Client: The target is the archaeal/bacterial peptidase C-terminal domain-containing protein from a Campylobacterales bacterium.

Target sequence: MRNLKQAGYNYMSTRGTLLKRGHYKTFKVFFYKGNSYAIFGTGDKSVKDLDVQVYDKDWNVVAEDYANSGPIYAVQVSPEQTGVFYVRTSMYDGKGYFFQTIGWK

Starting nanobody, numbered sequentially: EVQLVESGGGLVQTGGSLRLSCTASGSGFGILFGGWYRQVPGTQYELVAGIFLGVLILYEDSVKGRFTISRDNAKNTLYLQMNSLKPEDTGMYYCAGVFGSTLKASWGQGTQVTVSS

Consultant: Every structure and outcome here is a computer prediction, with no binding measured.

Client: What does Gly30Arg + Phe52Trp do? The binder's Gly30, in CDR1, grazes target Gln6 and Ala7, while Phe52, in CDR2, rests on target Phe40, Gly41, Thr42 and Phe99.

Consultant: It ranks worse, so the starting design remains the reference. The variant cannot be placed reliably, which leaves no contacts to explain why.

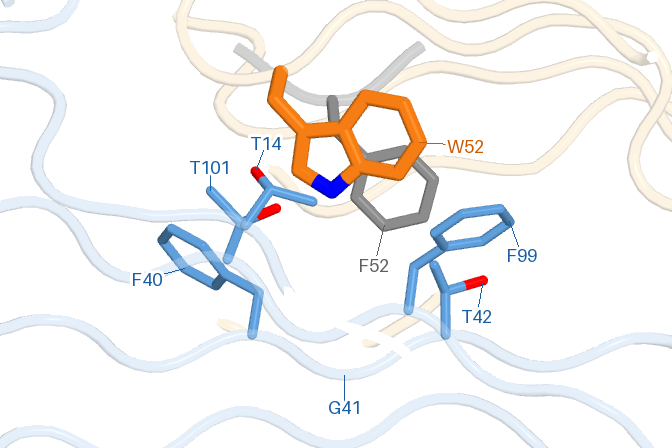
Phe52Trp beside target Phe40, Thr42 and Phe99, with the old side chain gray, the new one orange and target residues blue. These views use one predicted model apiece and draw its polar contacts as dashes; the discussion ignores those that don't recur across predictions.

Client: And Leu53Phe + Leu56Asp + Leu103Ile? In CDR2, Leu53 meets target Leu4 and Tyr11, and Leu56 meets Phe99. In CDR3, Leu103 touches target Ala38 and Gln76.

Consultant: This is a far better predicted binder and becomes the reference. Phe53 keeps the old partners and adds target Gln6, Tyr9, Asn10, Phe40, Thr101 and Gly103. Ile103 adds target Tyr9, Ala74 and Val75, and binder Val98 reaches Phe40, while Asp56 only brushes target Thr14. The broad ring probably fills an aromatic patch better than leucine, though no mutation is tested alone.

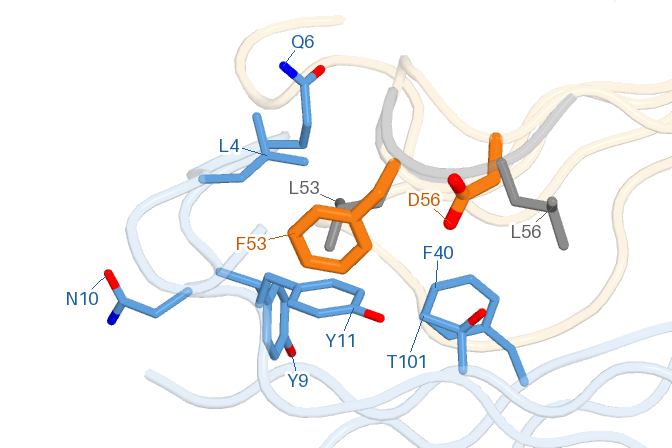
Leu53Phe + Leu56Asp with target Leu4, Tyr9, Tyr11 and Phe40.

Client: What about Val55Ile + Ala105Tyr? Val55 in CDR2 contacts target Met1 and Leu4, and Ala105 in CDR3 contacts Ile72.

Consultant: By the model, it is much less likely to bind. No dependable arrangement emerges; one or both sites may lack room for a larger side chain.

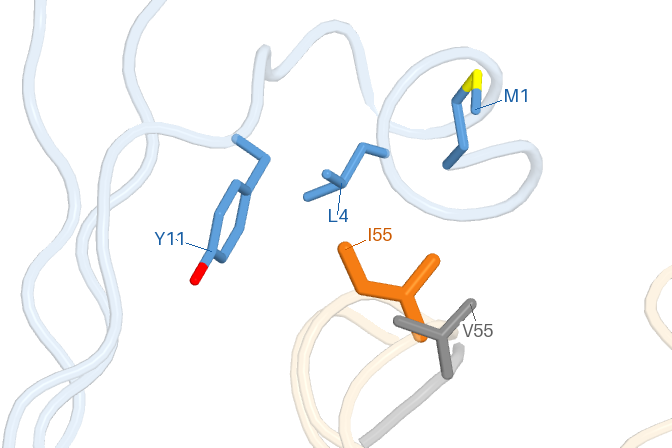
Val55Ile with target Met1, Leu4 and Tyr11.

Client: Phe53Ile + Lys104Tyr replaces the ring amid target Tyr9, Tyr11 and Phe40, and a CDR3 lysine skimming target Ala74. How does it fare?

Consultant: It ranks far worse. Ile53 reaches only target Asn3 and Leu4, and Tyr104 finds no lasting partner. A short, branched side chain apparently cannot span the aromatic patch.

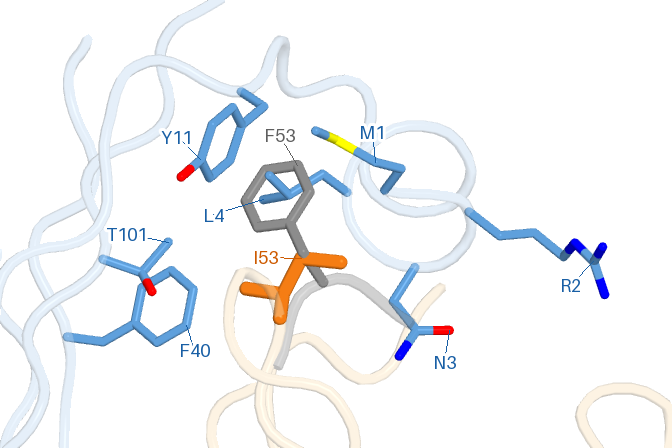
Phe53Ile with target Asn3, Leu4, Tyr11 and Phe40.

Client: And Leu32Phe + Ile103Val? Leu32 in CDR1 lies against target Gln6, Ala7, Tyr9 and Phe40; Ile103 spans target Tyr9, Ala38 and Ala74 through Gln76.

Consultant: The pair is predicted to destabilize the complex greatly. Phe32 keeps only target Tyr9 and Phe40, and Val103 only Ala38 and Ala74. Valine probably falls short, while the added ring may disturb binder Phe53, which also loses contacts.

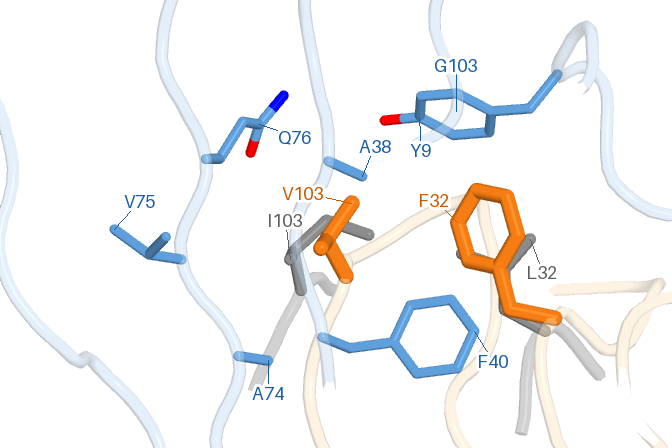
Leu32Phe + Ile103Val with target Tyr9, Ala38, Phe40 and Ala74.

Client: What of Gly54Arg + Ala96Gly + Gly100His? Gly54 in CDR2 grazes target Gln6. In CDR3, Ala96 grazes target Ile72, and Gly100 skims Ala7, Tyr9 and Lys105.

Consultant: That gives a poorer predicted binder. His100 hydrogen-bonds to the target backbone at Ala7 and Tyr9, but Arg54 has no stable partner, and binder Leu32 and Phe53 both lose target Gln6. The new bonds may not repay the disturbed packing.

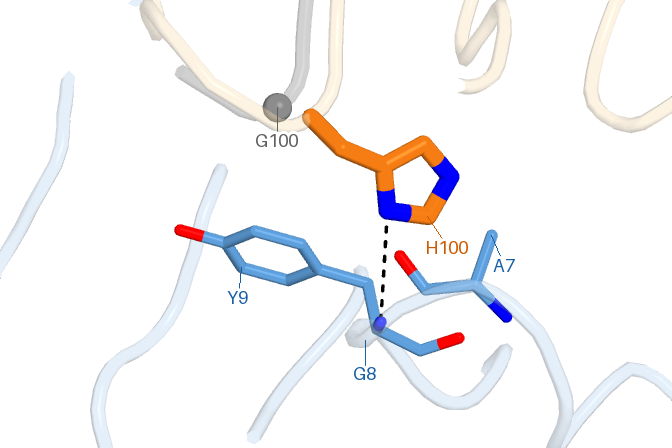
Gly100His with target Ala7, Gly8 and Tyr9.

Client: How about Gly30Leu + Phe52Tyr + Gly100Asp? Both glycines lightly touch target Ala7, and Phe52 covers target Phe40 through Thr42.

Consultant: The variant ranks much worse. Leu30 settles against target Ala7, but Tyr52 retains only Thr42 and Asp100 gains nothing. Tyrosine's hydroxyl may fit poorly against this strand.

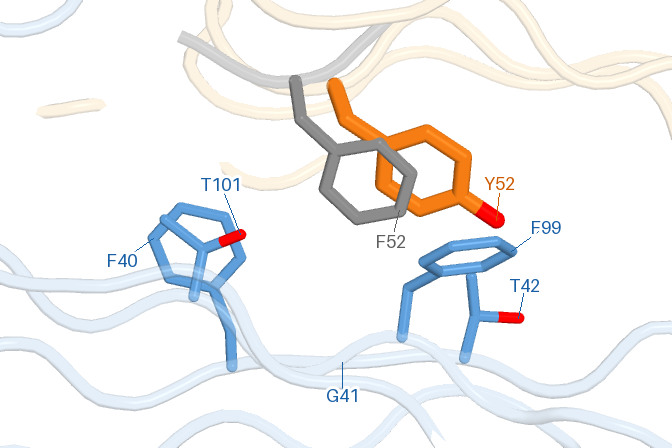
Phe52Tyr with target Phe40, Gly41 and Thr42.

Client: Leu32Lys + Phe53Leu + Asp56Phe changes two residues touching target Tyr9 and Phe40, and one brushing Thr14. What happens?

Consultant: Binding is far less likely, by the model, and the placement is uncertain. Putting a charge into hydrophobic packing while removing a nearby ring is a plausible cause.

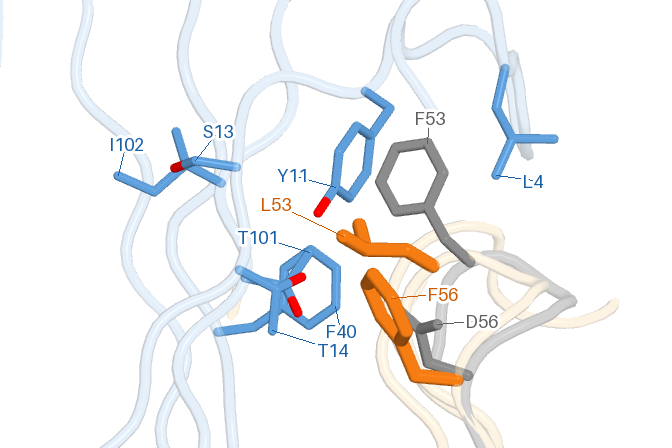
Phe53Leu + Asp56Phe, overlaid on the reference pose, with target Tyr11, Thr14 and Phe40.

Client: And Ile31Val + Phe52Trp? Ile31 in CDR1 skims target Gln6 and Ala7, while Phe52 lies along target Phe40 through Thr42.

Consultant: It ranks worse. Val31 just brushes target Ala7, and Trp52 holds only Thr42. As with tyrosine, a bigger aromatic touches less here, suggesting limited room.

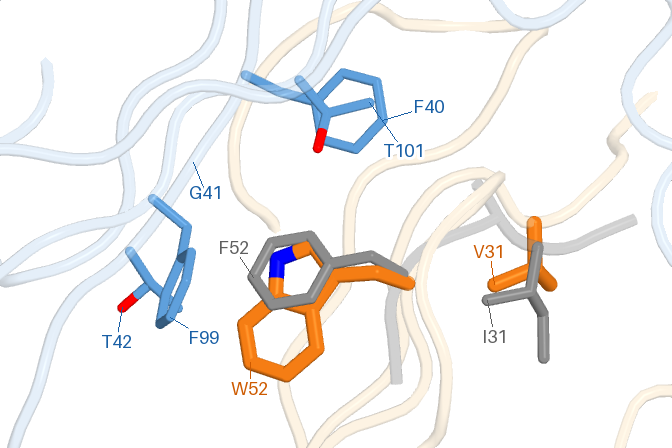
Ile31Val + Phe52Trp with target Phe40, Thr42 and Phe99.

Client: What does Phe53Leu + Ile103Thr do? Phe53 occupies the target's aromatic patch, and Ile103 reaches from target Tyr9 and Ala38 to Gln76.

Consultant: It makes a much poorer predicted binder. Leu53 keeps only target Gln6, Tyr11, Phe40 and Thr101. Thr103 gains a backbone hydrogen bond to target Asn68 but loses Tyr9 and Ala38. Hydrophobic coverage seems to matter more than that bond.

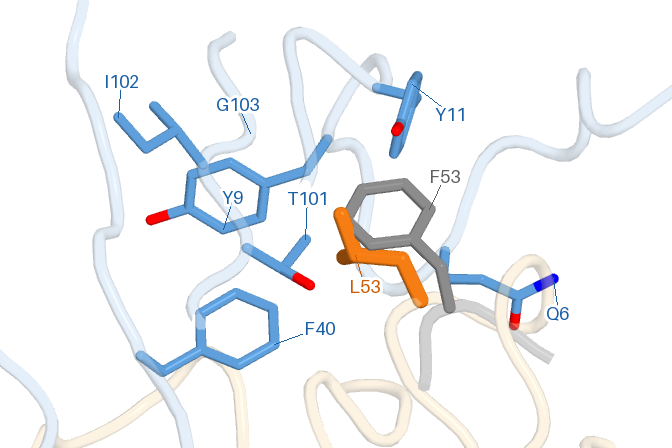
Phe53Leu with target Gln6, Tyr11, Phe40 and Thr101.

Client: And Leu32Lys + Gly100Thr? Leu32 sits against target Ala7, Tyr9 and Phe40, with Gly100 at that patch's edge.

Consultant: Strong destabilization is predicted, with no trustworthy pose. Binder Phe53 is retained this time, adding to the suspicion that lysine suits position 32 poorly.

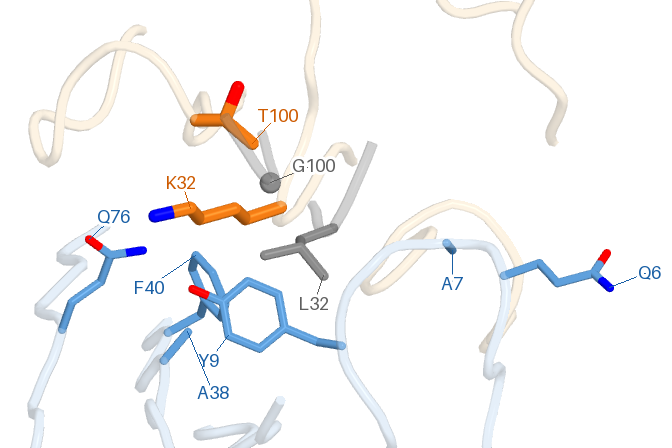
Leu32Lys + Gly100Thr with target Ala7, Tyr9 and Phe40.

Client: How does Phe53Leu + Gly100Arg compare? Phe53 presses against target Tyr9 and its neighbors, whereas Gly100 hardly reaches it.

Consultant: It ranks far below the reference. Arg100 contacts target Ala7 and Tyr9, but Leu53 holds just Leu4, Phe40 and Thr101. Leucine again appears to cover too little.

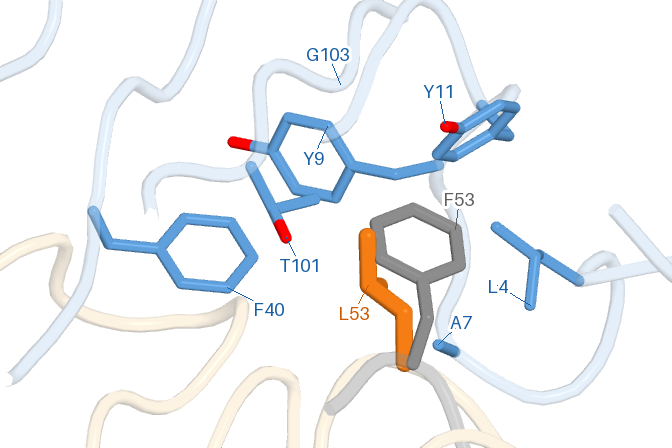
Phe53Leu with target Leu4, Tyr9, Phe40 and Thr101.

Client: What about Ile31Leu + Phe52Met? Ile31 grazes target Gln6 and Ala7, and Phe52 rests on target Phe40 through Thr42.

Consultant: By the model, this variant is more likely to bind, and it becomes the reference. Met52 contacts target Phe40 and Phe99. Backbone hydrogen bonds now link Leu31 to target Gln6 and Phe53 to target Thr101. Flexible methionine may follow the surface better than a ring, although either mutation could be responsible.

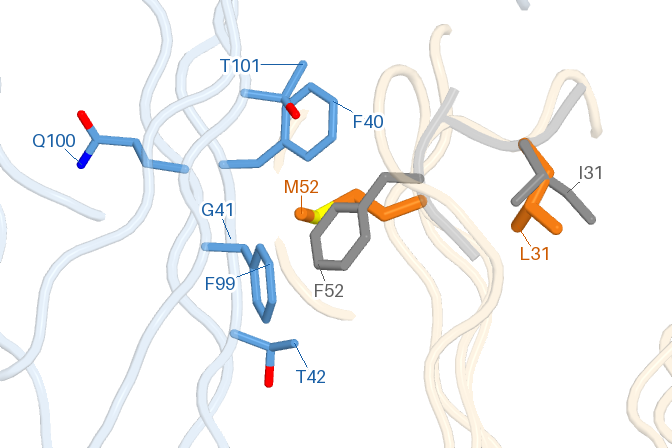
Ile31Leu + Phe52Met with target Phe40, Phe99 and Thr101.

Client: And Leu32Tyr + Val55Gly? Leu32 now touches target Ala7, Tyr9 and Phe40, and Val55 touches target Thr14 and Phe99.

Consultant: This is a far poorer predicted binder, without a reliable placement. Tyrosine may crowd its site, while glycine removes packing and could loosen CDR2.

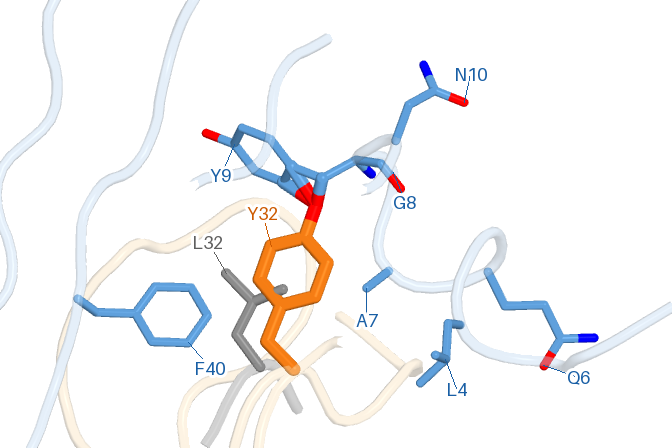
Leu32Tyr with target Ala7, Tyr9 and Phe40.

Client: What follows from Met52Phe + Ile103Trp? Met52 meets target Phe40 and Phe99, and Ile103 still spans target Tyr9, Ala38 and Ala74 through Gln76.

Consultant: It ranks much worse, and the nanobody shifts. Trp103 trades target Tyr9 for Phe40, Phe52 touches only target Thr101, and Leu31 loses its hydrogen bond. The added bulk probably pushes the loops out of position.

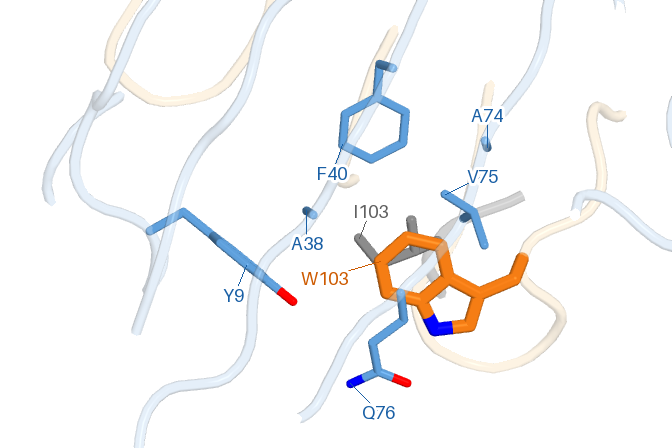
Ile103Trp with target Tyr9, Ala38, Phe40 and Gln76.

Client: How about Phe33Tyr + Gly100Ala? Phe33 in CDR1 contacts target Phe40, Thr42 and Ile72; Gly100 skims target Ala7, Tyr9 and Lys105.

Consultant: The pair is predicted to stabilize the complex, making this the reference. Tyr33 keeps the same partners, Ala100 rests on target Tyr9, and binder Leu32 regains Gln6, though Phe53 loses its hydrogen bond. A methyl group may fill a small gap, but its effect cannot be separated from the tyrosine's.

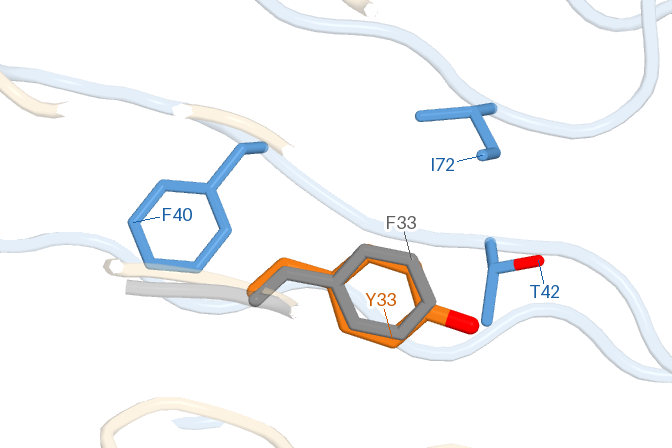
Phe33Tyr with target Phe40, Thr42 and Ile72.

Client: And Leu31Ala + Val98Tyr? Leu31 has its backbone bond to target Gln6, and Val98 in CDR3 touches target Phe40 and Ala74.

Consultant: The model finds binding much less likely and offers no convincing pose. Tyrosine may be too large there, or alanine may support CDR1 less well.

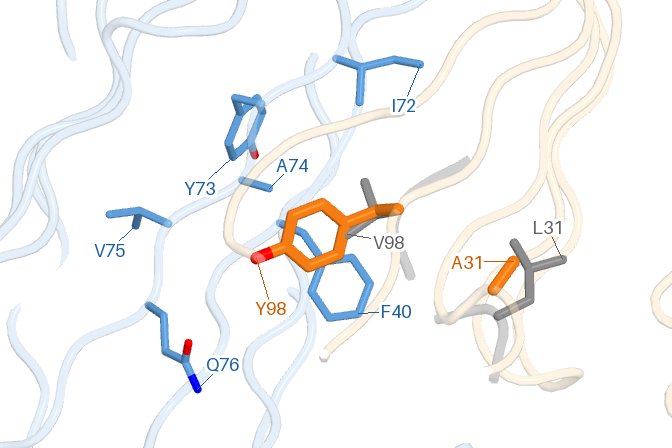
Leu31Ala + Val98Tyr, overlaid on the reference pose, with target Phe40, Ile72 and Ala74.

Client: Phe53Asn + Gly54Leu alters the ring in the target's aromatic patch and the glycine grazing target Gln6. What is the outcome?

Consultant: It ranks worse. Both new residues merely brush the target's N-terminus, and binder Leu32 picks up target Asn3 and Leu4. Small, polar asparagine seems unable to hold the patch.

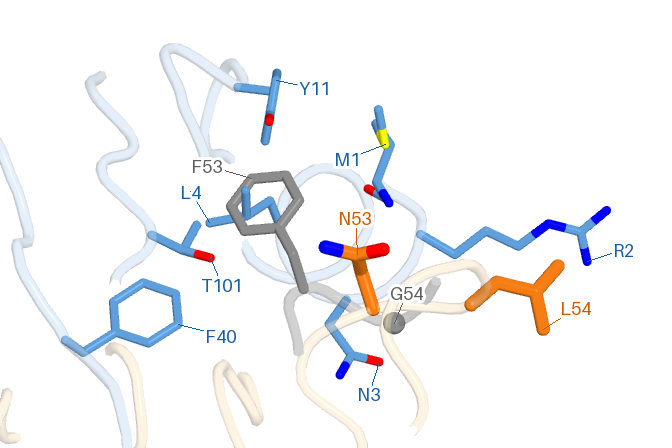
Phe53Asn + Gly54Leu with target Met1, Arg2, Asn3 and Tyr11.

Client: What about Phe53Leu + Val98Asp? Both original residues touch target Phe40, and Val98 also meets Ala74.

Consultant: They are predicted to destabilize the complex severely. The geometry is unresolved, but losing the ring and burying a carboxylate could both be costly.

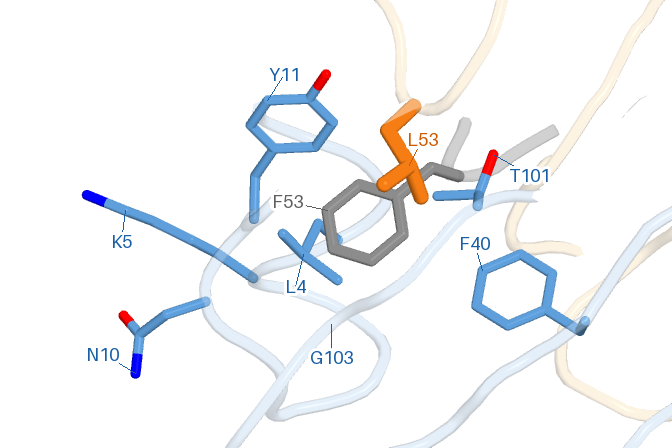
Phe53Leu with target Leu4, Tyr11 and Phe40.

Client: Which design is best overall?

Consultant: The one carrying Ile31Leu + Phe33Tyr + Phe52Met + Leu53Phe + Leu56Asp + Gly100Ala + Leu103Ile. It ranks far better than the start, with a confidently predicted interface.

Its sequence: EVQLVESGGGLVQTGGSLRLSCTASGSGFGLLYGGWYRQVPGTQYELVAGIMFGVDILYEDSVKGRFTISRDNAKNTLYLQMNSLKPEDTGMYYCAGVFASTIKASWGQGTQVTVSS

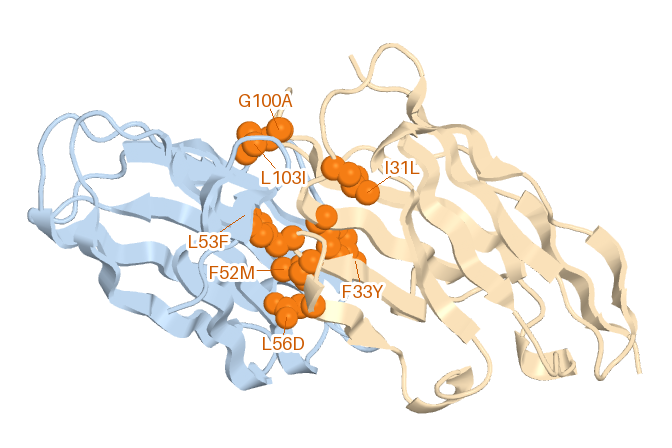
The final complex, with the target pale blue, the binder pale orange and side chains that differ from the start as orange spheres.

Client: What does this target want from a binder?

Consultant: The predictions favor closely fitted hydrophobic packing on the strands around target Phe40 and Tyr9. On the binder, that means phenylalanine at 53, leucine at 32, flexible methionine at 52, and branched isoleucine at 103 and valine at 98. Leu31 and a small Ala100 suit the edge. Binder Tyr33, Ala105 and framework Tyr37 and Trp107 cover target Ile72. Charges fit where they have partners: binder Asp56 with target Arg2, and Glu60 with target Lys45.

The predictions disfavor losing the ring at 53, charges or aromatics at 32 and 98, larger rings at 52, and either shrinking or greatly enlarging 103. Since the mutations always come in groups, each preference is an inference, best supported at 53, where every variant that removes the ring ranks worse.